# Designing a minibinder for a peptidoglycan endopeptidase

Our target is a peptidoglycan endopeptidase from Burkholderiales.

Target sequence: MAAVTIRDAERYLGMVYQPGVFDCASLAVLVQHDLFGRTVSLPGAADRARGRRGQAREITRQHVAAPLSQPATGCAVLLWQDAGFGEPPFNRQWHIGTVFLHQGAVWVLHAANETQGVALKRLSDLTRQGMHLEGFYQWI

Starting minibinder: SRSARSFKLSSAERKFLKAGLKDIGNNAKTRKERVRALEKLLKEAKKRGFSEDLIFLIEFLLEQAKQ

Modelled complex:
């Protein structure tokens, strides 16, 4: 069985993002099932779209993933950005992506938003663009 | 198995999926409604003879909605 590489991540690029139906967590679940053979049970996208700040963080609080000290291909990465409104810590807009290690860099596959859809970016580019790294997690 | 698998949907398939998911997101308010709408979308995709990759994706979304 061939190891999963960043080339496998490219097959998801350009997929549509639709709040309530297919969001950042939806992609993470799909990729785990499709590429890594893992079944991840999460609340539905509609419930997440109706939720508040910390949606992706709430997913990890359901004990479906455990923290990692080092990133690994196939692990989750949890990020957040300033929503532009609200008081800390409630001003955080959470995102979850899937890590692909490639040539010494951490790449993140994630469903970004309706405009970009599914994108693959270096973690360093995401953080340079204002996202904050919360941590890496191994799906259980 | 994931060999030969690709989500390189055709332009027609991407349009179909985008319109279908947007309609569901806007109009299906309950879990039952979302499940029914996804079942209808799946049936229509099969009727039109769309790719196995599109069928797989809609089936995945349907199973997620049932949770």
């Amino acid at each position: 069985m061939a190891a999963v590489t960043i080339r496998d991540a490219e097959r998801y690029l350009g997929m549509v993002y639709q709040p309530g139906v297919f969001d950042c967590a939806s992609l993470a679940v799909l990729v785990q099932h499709d590429l890594f053979g893992r079944t991840v049970s999460l609340p539905g996208a509609a419930d997440r779209a109706r939720g508040r700040r910390g949606q992706a963080r709430e997913i990890t609080r359901q004990h479906v993933a455990a923290p990692l000290s080092q990133p690994a291909t196939g692990c989750a990465v949890l990020l957040w950005q300033d929503a532009g409104f609200g008081e800390p810590p409630f001003n955080r807009q959470w995102h979850i992506g899937t890590v692909f290690l490639h040539q010494g860099a951490v790449w993140v596959l994630h469903a970004a938003n309706e405009t970009q859809g599914v994108a693959l970016k270096r973690l360093s580019d995401l953080t340079r663009q204002g996202m904050h790294l919360e941590g890496f997690y191994q799906w259980i | 198995s994931r060999s030969a698998r690709s989500f390189k949907l055709s332009s027609a398939e991407r349009k179909f999926l985008k319109a279908g998911l947007k309609d569901i997101g806007n109009n299906a308010k309950t879990r039952k409604e979302r499940v029914r709408a996804l079942e209808k979308l799946l049936k229509e995709a099969k009727k039109r003879g769309f790719s196995e990759d599109l069928i797989f994706l809609i089936e995945f979304l349907l199973e997620q909605a049932k949770q």

All the structures here are computed, and every verdict on binding is a prediction drawn from a modeled interface, with nothing measured.

## The binder's N-terminal loop and its helices

We begin with F7M, which is predicted to leave binding about the same. It trades an aromatic ring in the binder's N-terminal loop for a flexible hydrophobic chain. Neither version settles reliably on the target, so we have no contacts to compare. The starting design remains the parent sequence, the best so far, on which each new trial builds.

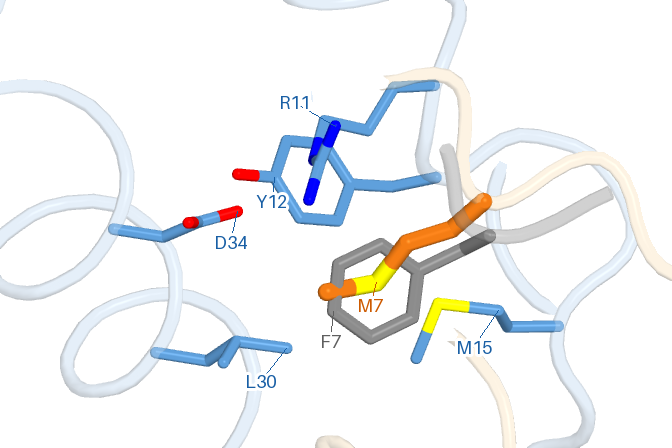
F7M near target R11, Y12, M15 and L30, with the old side chain gray, the new one orange and target residues blue. Here and below, any dashes link polar atoms that lie close in one sampled model; the text follows the consensus of the predictions, so the two can differ.

In trial 2, F7Y+K22T+F56L+F60Y is predicted to weaken binding. Two rings gain hydroxyls, helix 1 loses a charge, and position 56 in helix 3 loses its ring. The docking is too uncertain to tell us which matters, and we keep the parent sequence.

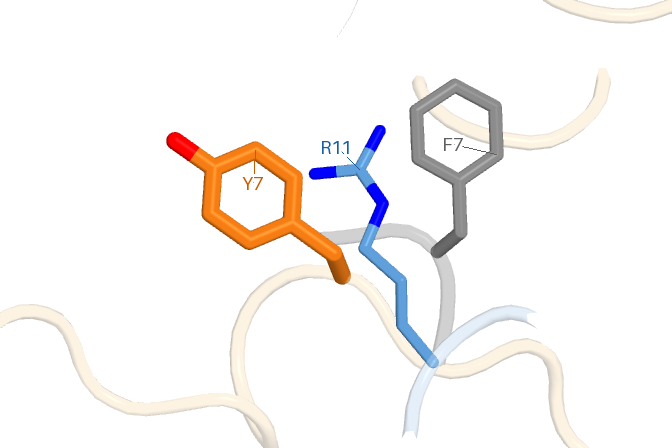
F7Y near target R11, with the old binder overlaid on the new pose.

Next comes R5I+K18R+L21M+F56T, with essentially no predicted effect. These substitutions span the loop and helices 1 and 3, yet the binder still has no dependable placement. None is kept.

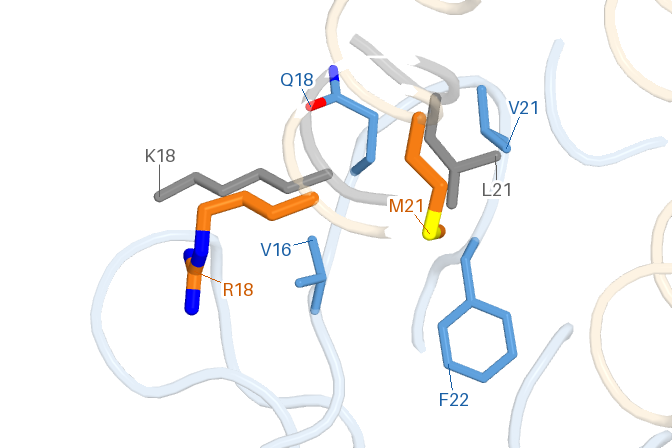
L21M and K18R near target V16, Q18, V21 and F22.

Trial 4 takes K18R alone, and predicted binding again holds level. The swap preserves a positive charge on helix 1 and leaves the pose unresolved, so K18 stays.

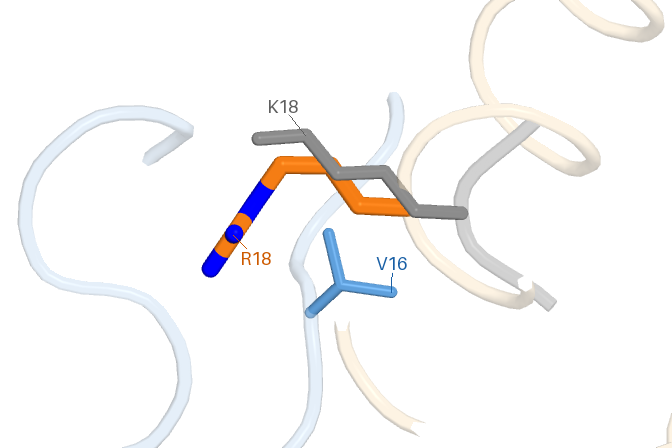
K18R near target V16.

R2L+F7T, in trial 5, also makes little difference to predicted binding and is set aside. The loop loses a charge and a ring, but without a defined interface we learn little about what either position needs.

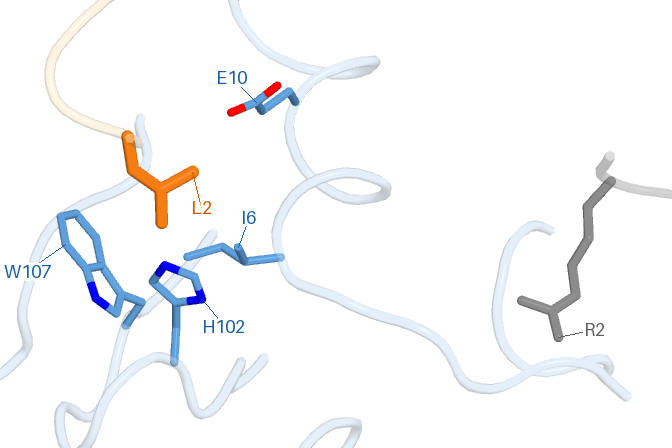
R2L near target I6, E10, H102 and W107, with the old binder overlaid on the new pose.

With R2H+R5H, the prediction is again about unchanged. Replacing two loop arginines with shorter, mostly neutral histidines does not settle the binder, and the parent sequence stands.

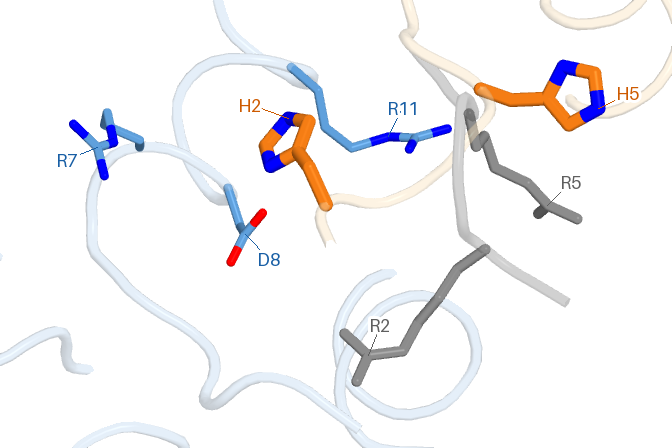
R2H and R5H near target R7, D8 and R11, with the old binder overlaid on the new pose.

## Helices 1 and 3 and the target's loop

Trial 7, I24F, is predicted to weaken binding. A rigid ring may fit this spot on helix 1 less well than a branched aliphatic chain, though we have no trustworthy contacts to check that against. We keep I24.

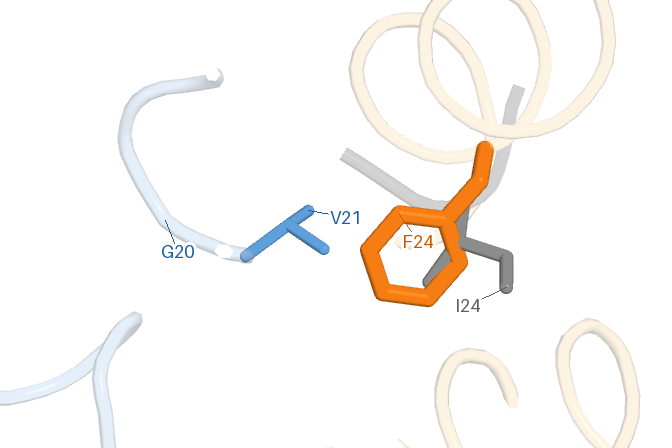
I24F near target G20 and V21.

One helical turn away, L21F leaves predicted binding where it was. The larger hydrophobic side chain does not by itself fix the binder in place, and it is not adopted here.

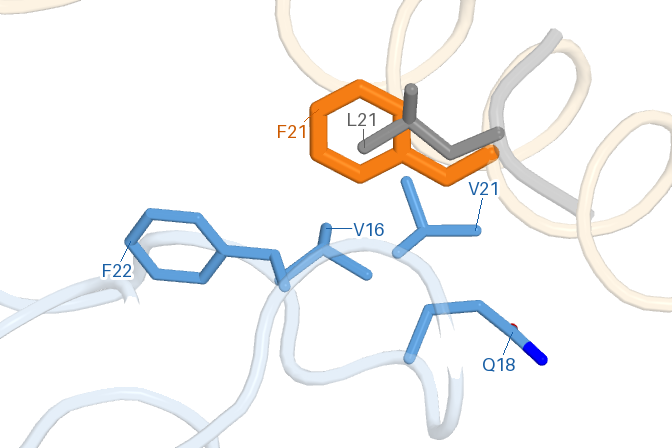
L21F near target V16, Q18, V21 and F22.

Trial 9, A4P+R5H+L21F+L57W, is predicted to strengthen binding, and now we have a pose we can read. Binder F21 lies against target V16, Q18 and V21, while W57, on helix 3, rests on target M15. In the binder's loop, H5 only grazes target R7, and P4 makes no lasting contact.

Broad aromatic faces plausibly suit this largely nonpolar target loop. But remember that L21F alone changed little, and nothing isolates L57W, so the credit belongs to the combination. It becomes the parent sequence.

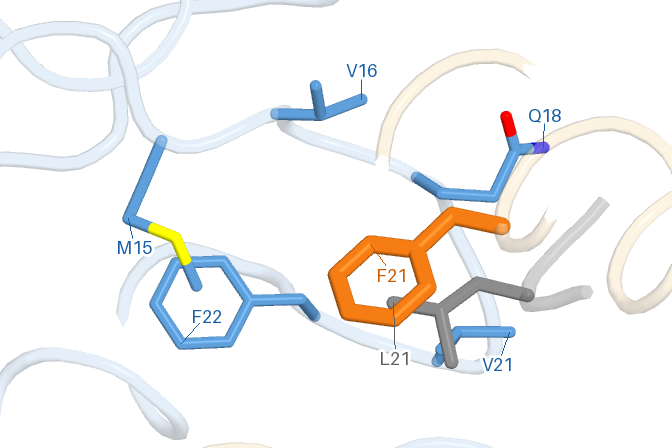
L21F near target M15, V16, Q18, V21 and F22.

## The binder's loop and target R11

In trial 10, S6N is predicted to strengthen binding greatly. The binder's S6 only brushed target R11, whereas N6 sits against it. Watch the neighbors too: binder P4 now leans on R11, and H5 forms a hydrogen bond with target D34. Meanwhile, binder D53 gives up a salt bridge to R11.

The longer asparagine may help seat the whole loop along the target's helices, which would apparently be worth more than that salt bridge. N6 joins the parent sequence.

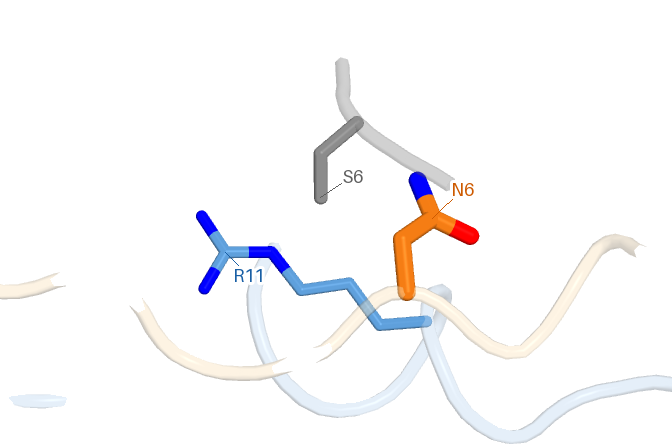
S6N beside target R11, with the old binder overlaid on the new pose.

F7E, in trial 11, brings a large predicted weakening. Binder F7 was nestled against target R11, Y12, M15 and L30, with a backbone-to-backbone hydrogen bond to R11. E7 holds no contact at all. The pose shifts, the P4–R11 and H5–D34 contacts go, and binder W57 leaves target V16, although the D53 salt bridge returns.

A carboxylate is costly to bury among nonpolar groups, which probably explains the loss despite the nearby arginine. The earlier neutral results at position 7 came from binders with no settled interface to lose. F7 stays.

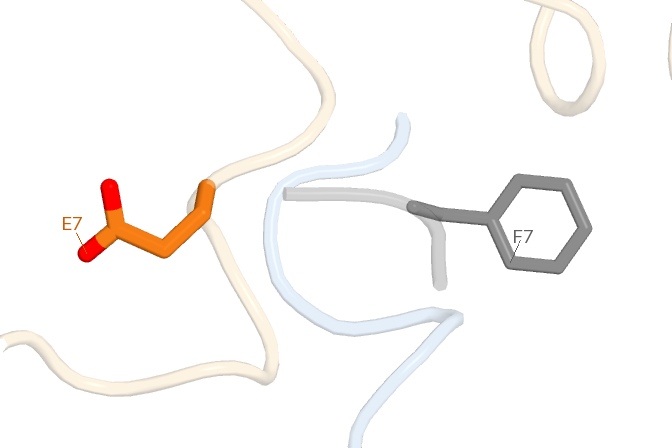
F7E, with the old binder overlaid on the new pose and no target residue close enough to draw.

Trial 12, N6T, is also predicted to weaken binding sharply. T6 leaves target R11 and merely skims target D8. As the binder moves, W57 picks up target Y12 and L30, but P4 comes off R11, H5 loses its bond to D34, and F7 loses its backbone bond to R11.

Both serine and threonine fare much worse than asparagine here, suggesting that a short hydroxyl side chain does not support the same loop arrangement. We keep N6.

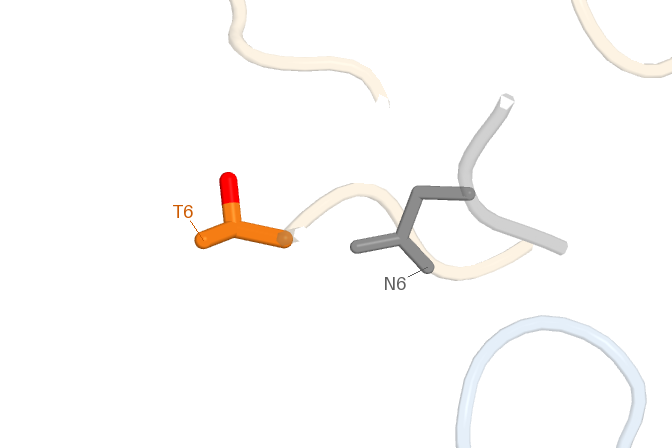
N6T, with the old binder overlaid on the new pose and no target residue close enough to draw.

Now take F7V+F21M, for which predicted binding falls steeply. This removes both the ring against target Y12, M15 and L30 and the ring against V16, Q18 and V21, and the binder no longer docks reliably. Both replacements are hydrophobic, so size and shape probably matter as well. We cannot divide the blame, and both phenylalanines remain.

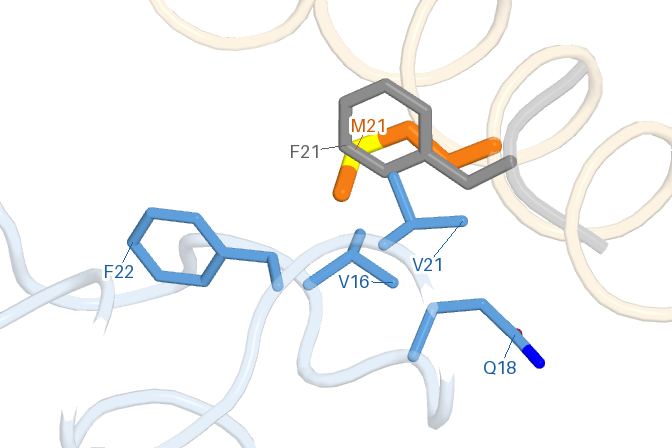
F21M near target V16, Q18, V21 and F22.

In trial 14, P4D is predicted to weaken binding substantially. The proline ring lay against target R11 and L35, while aspartate finds no stable partner. The H5–D34 bond and F7's backbone bond to R11 both disappear. Proline probably contributes nonpolar surface and backbone stiffness, and aspartate offers neither, so P4 stays.

Notice that the D53–R11 salt bridge is back again. It seems to appear when the loop is poorly seated.

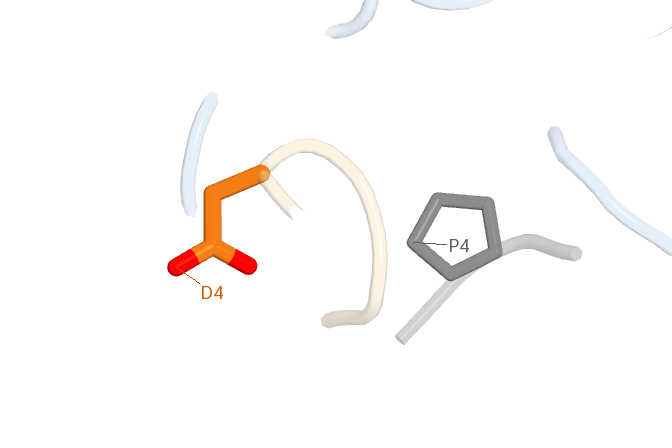
P4D, with the old binder overlaid on the new pose and no target residue close enough to draw.

Trial 15, S3K+K8R, is predicted to strengthen binding by a wide margin. Position 3 has no lasting contact before or after. Binder K8 only skimmed target E10, R11 and L13, but R8 donates a hydrogen bond to the E10 backbone and lies along R11 and L13. Binder P4 gains a backbone hydrogen bond to R11 and H5 settles against target D34, while F56 loses touch with target L30.

Arginine's flat guanidinium group offers more surface and more hydrogen bond donors than lysine's amine. That makes K8R the likelier contributor, though it is never tested alone. Both substitutions enter the parent sequence.

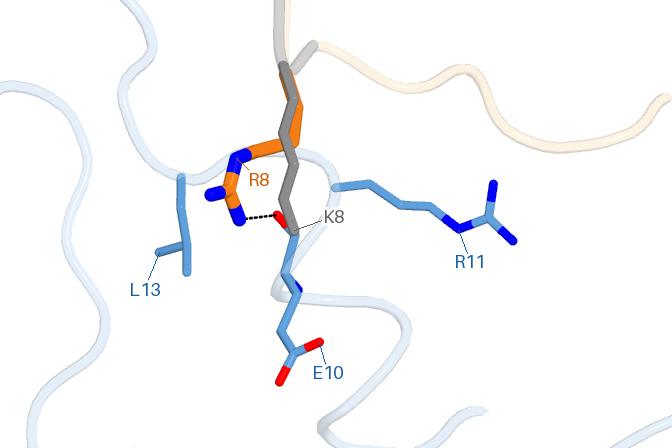
K8R beside target E10, R11 and L13.

## Helix 2 and the edges of the interface

R2H+K3E+R31K+L38F, in trial 16, is predicted to weaken binding. Binder position 2 trades a glancing contact with target H33 for one with D34, and positions 3 and 31 stay off the target. F38, on helix 2, reaches target V21, and binder L61 gains target F22, but R8 loses its hold on R11.

Making the loop less positive near acidic target E10 and D34 might outweigh the new hydrophobic contacts, though these four substitutions cannot be separated. The parent sequence is unchanged.

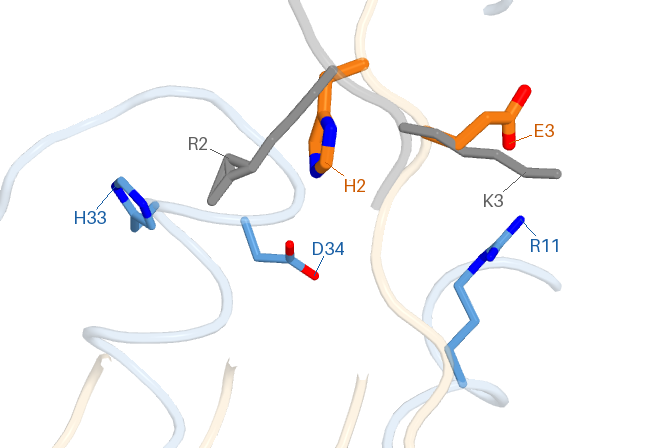
R2H and K3E near target R11, H33 and D34.

In trial 17, I24V+R34K+F56K+Q64L gives a large predicted weakening. Binder V24 still meets target V21, and position 64 still only brushes target V29. Binder K34 keeps the hydrogen bond to the target's G20 backbone but loses arginine's contact with A46. F56 lay against target H33 and D34, and K56 engages neither.

The pose shifts. Binder F21 gains target F22, W57 gains Y12, and the D53 salt bridge reappears, while P4 loses L35 and both P4 and H5 lose their backbone hydrogen bonds. Losing the ring at 56 is a plausible cause, but it is not isolated, and none of these substitutions is kept.

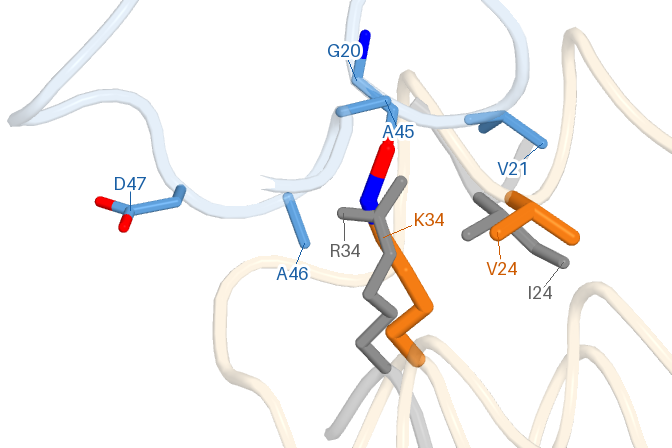
R34K and I24V near target G20, V21 and A46.

## The whole interface

The best design comes from trial 15 and carries S3K+A4P+R5H+S6N+K8R+L21F+L57W. It has a confidently modeled interface and is predicted to bind far more strongly than the start.

Final sequence: SRKPHNFRLSSAERKFLKAGFKDIGNNAKTRKERVRALEKLLKEAKKRGFSEDLIFWIEFLLEQAKQ

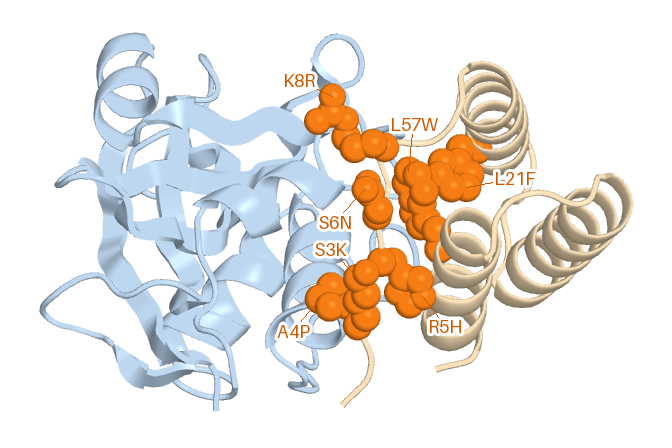
The whole final complex, with the target pale blue, the binder pale orange and side chains that differ from the start as orange spheres.

So what does this target want? The predictions favor a binder loop seated along target E10, R11 and D34, held partly by backbone hydrogen bonds. That means a rigid proline at 4, phenylalanine at 7 against target Y12, M15 and L30, and probably histidine at 5 and arginine at 8 for their hydrogen bonds. They also favor asparagine at 6, perhaps for shaping the loop, since it is not among the main contacts in the final model.

On the helices, the favored design covers the target's M15–F22 loop with aromatic F21 and W57, flanked by K18, K22 and I24. Binder F56 and F60 lay their rings against the target helix spanning V29 to D34, and binder R34 reaches target G20 and A46. Most of these helix preferences rest on modeled contacts and combined substitutions, so they are less certain.

The predictions argue against acidic residues at 4 or 7, serine or threonine at 6, and giving up the rings at 7 and 21 together. They also warn against valuing a salt bridge to target R11, or extra hydrophobic contacts, when these come at the expense of the seated loop.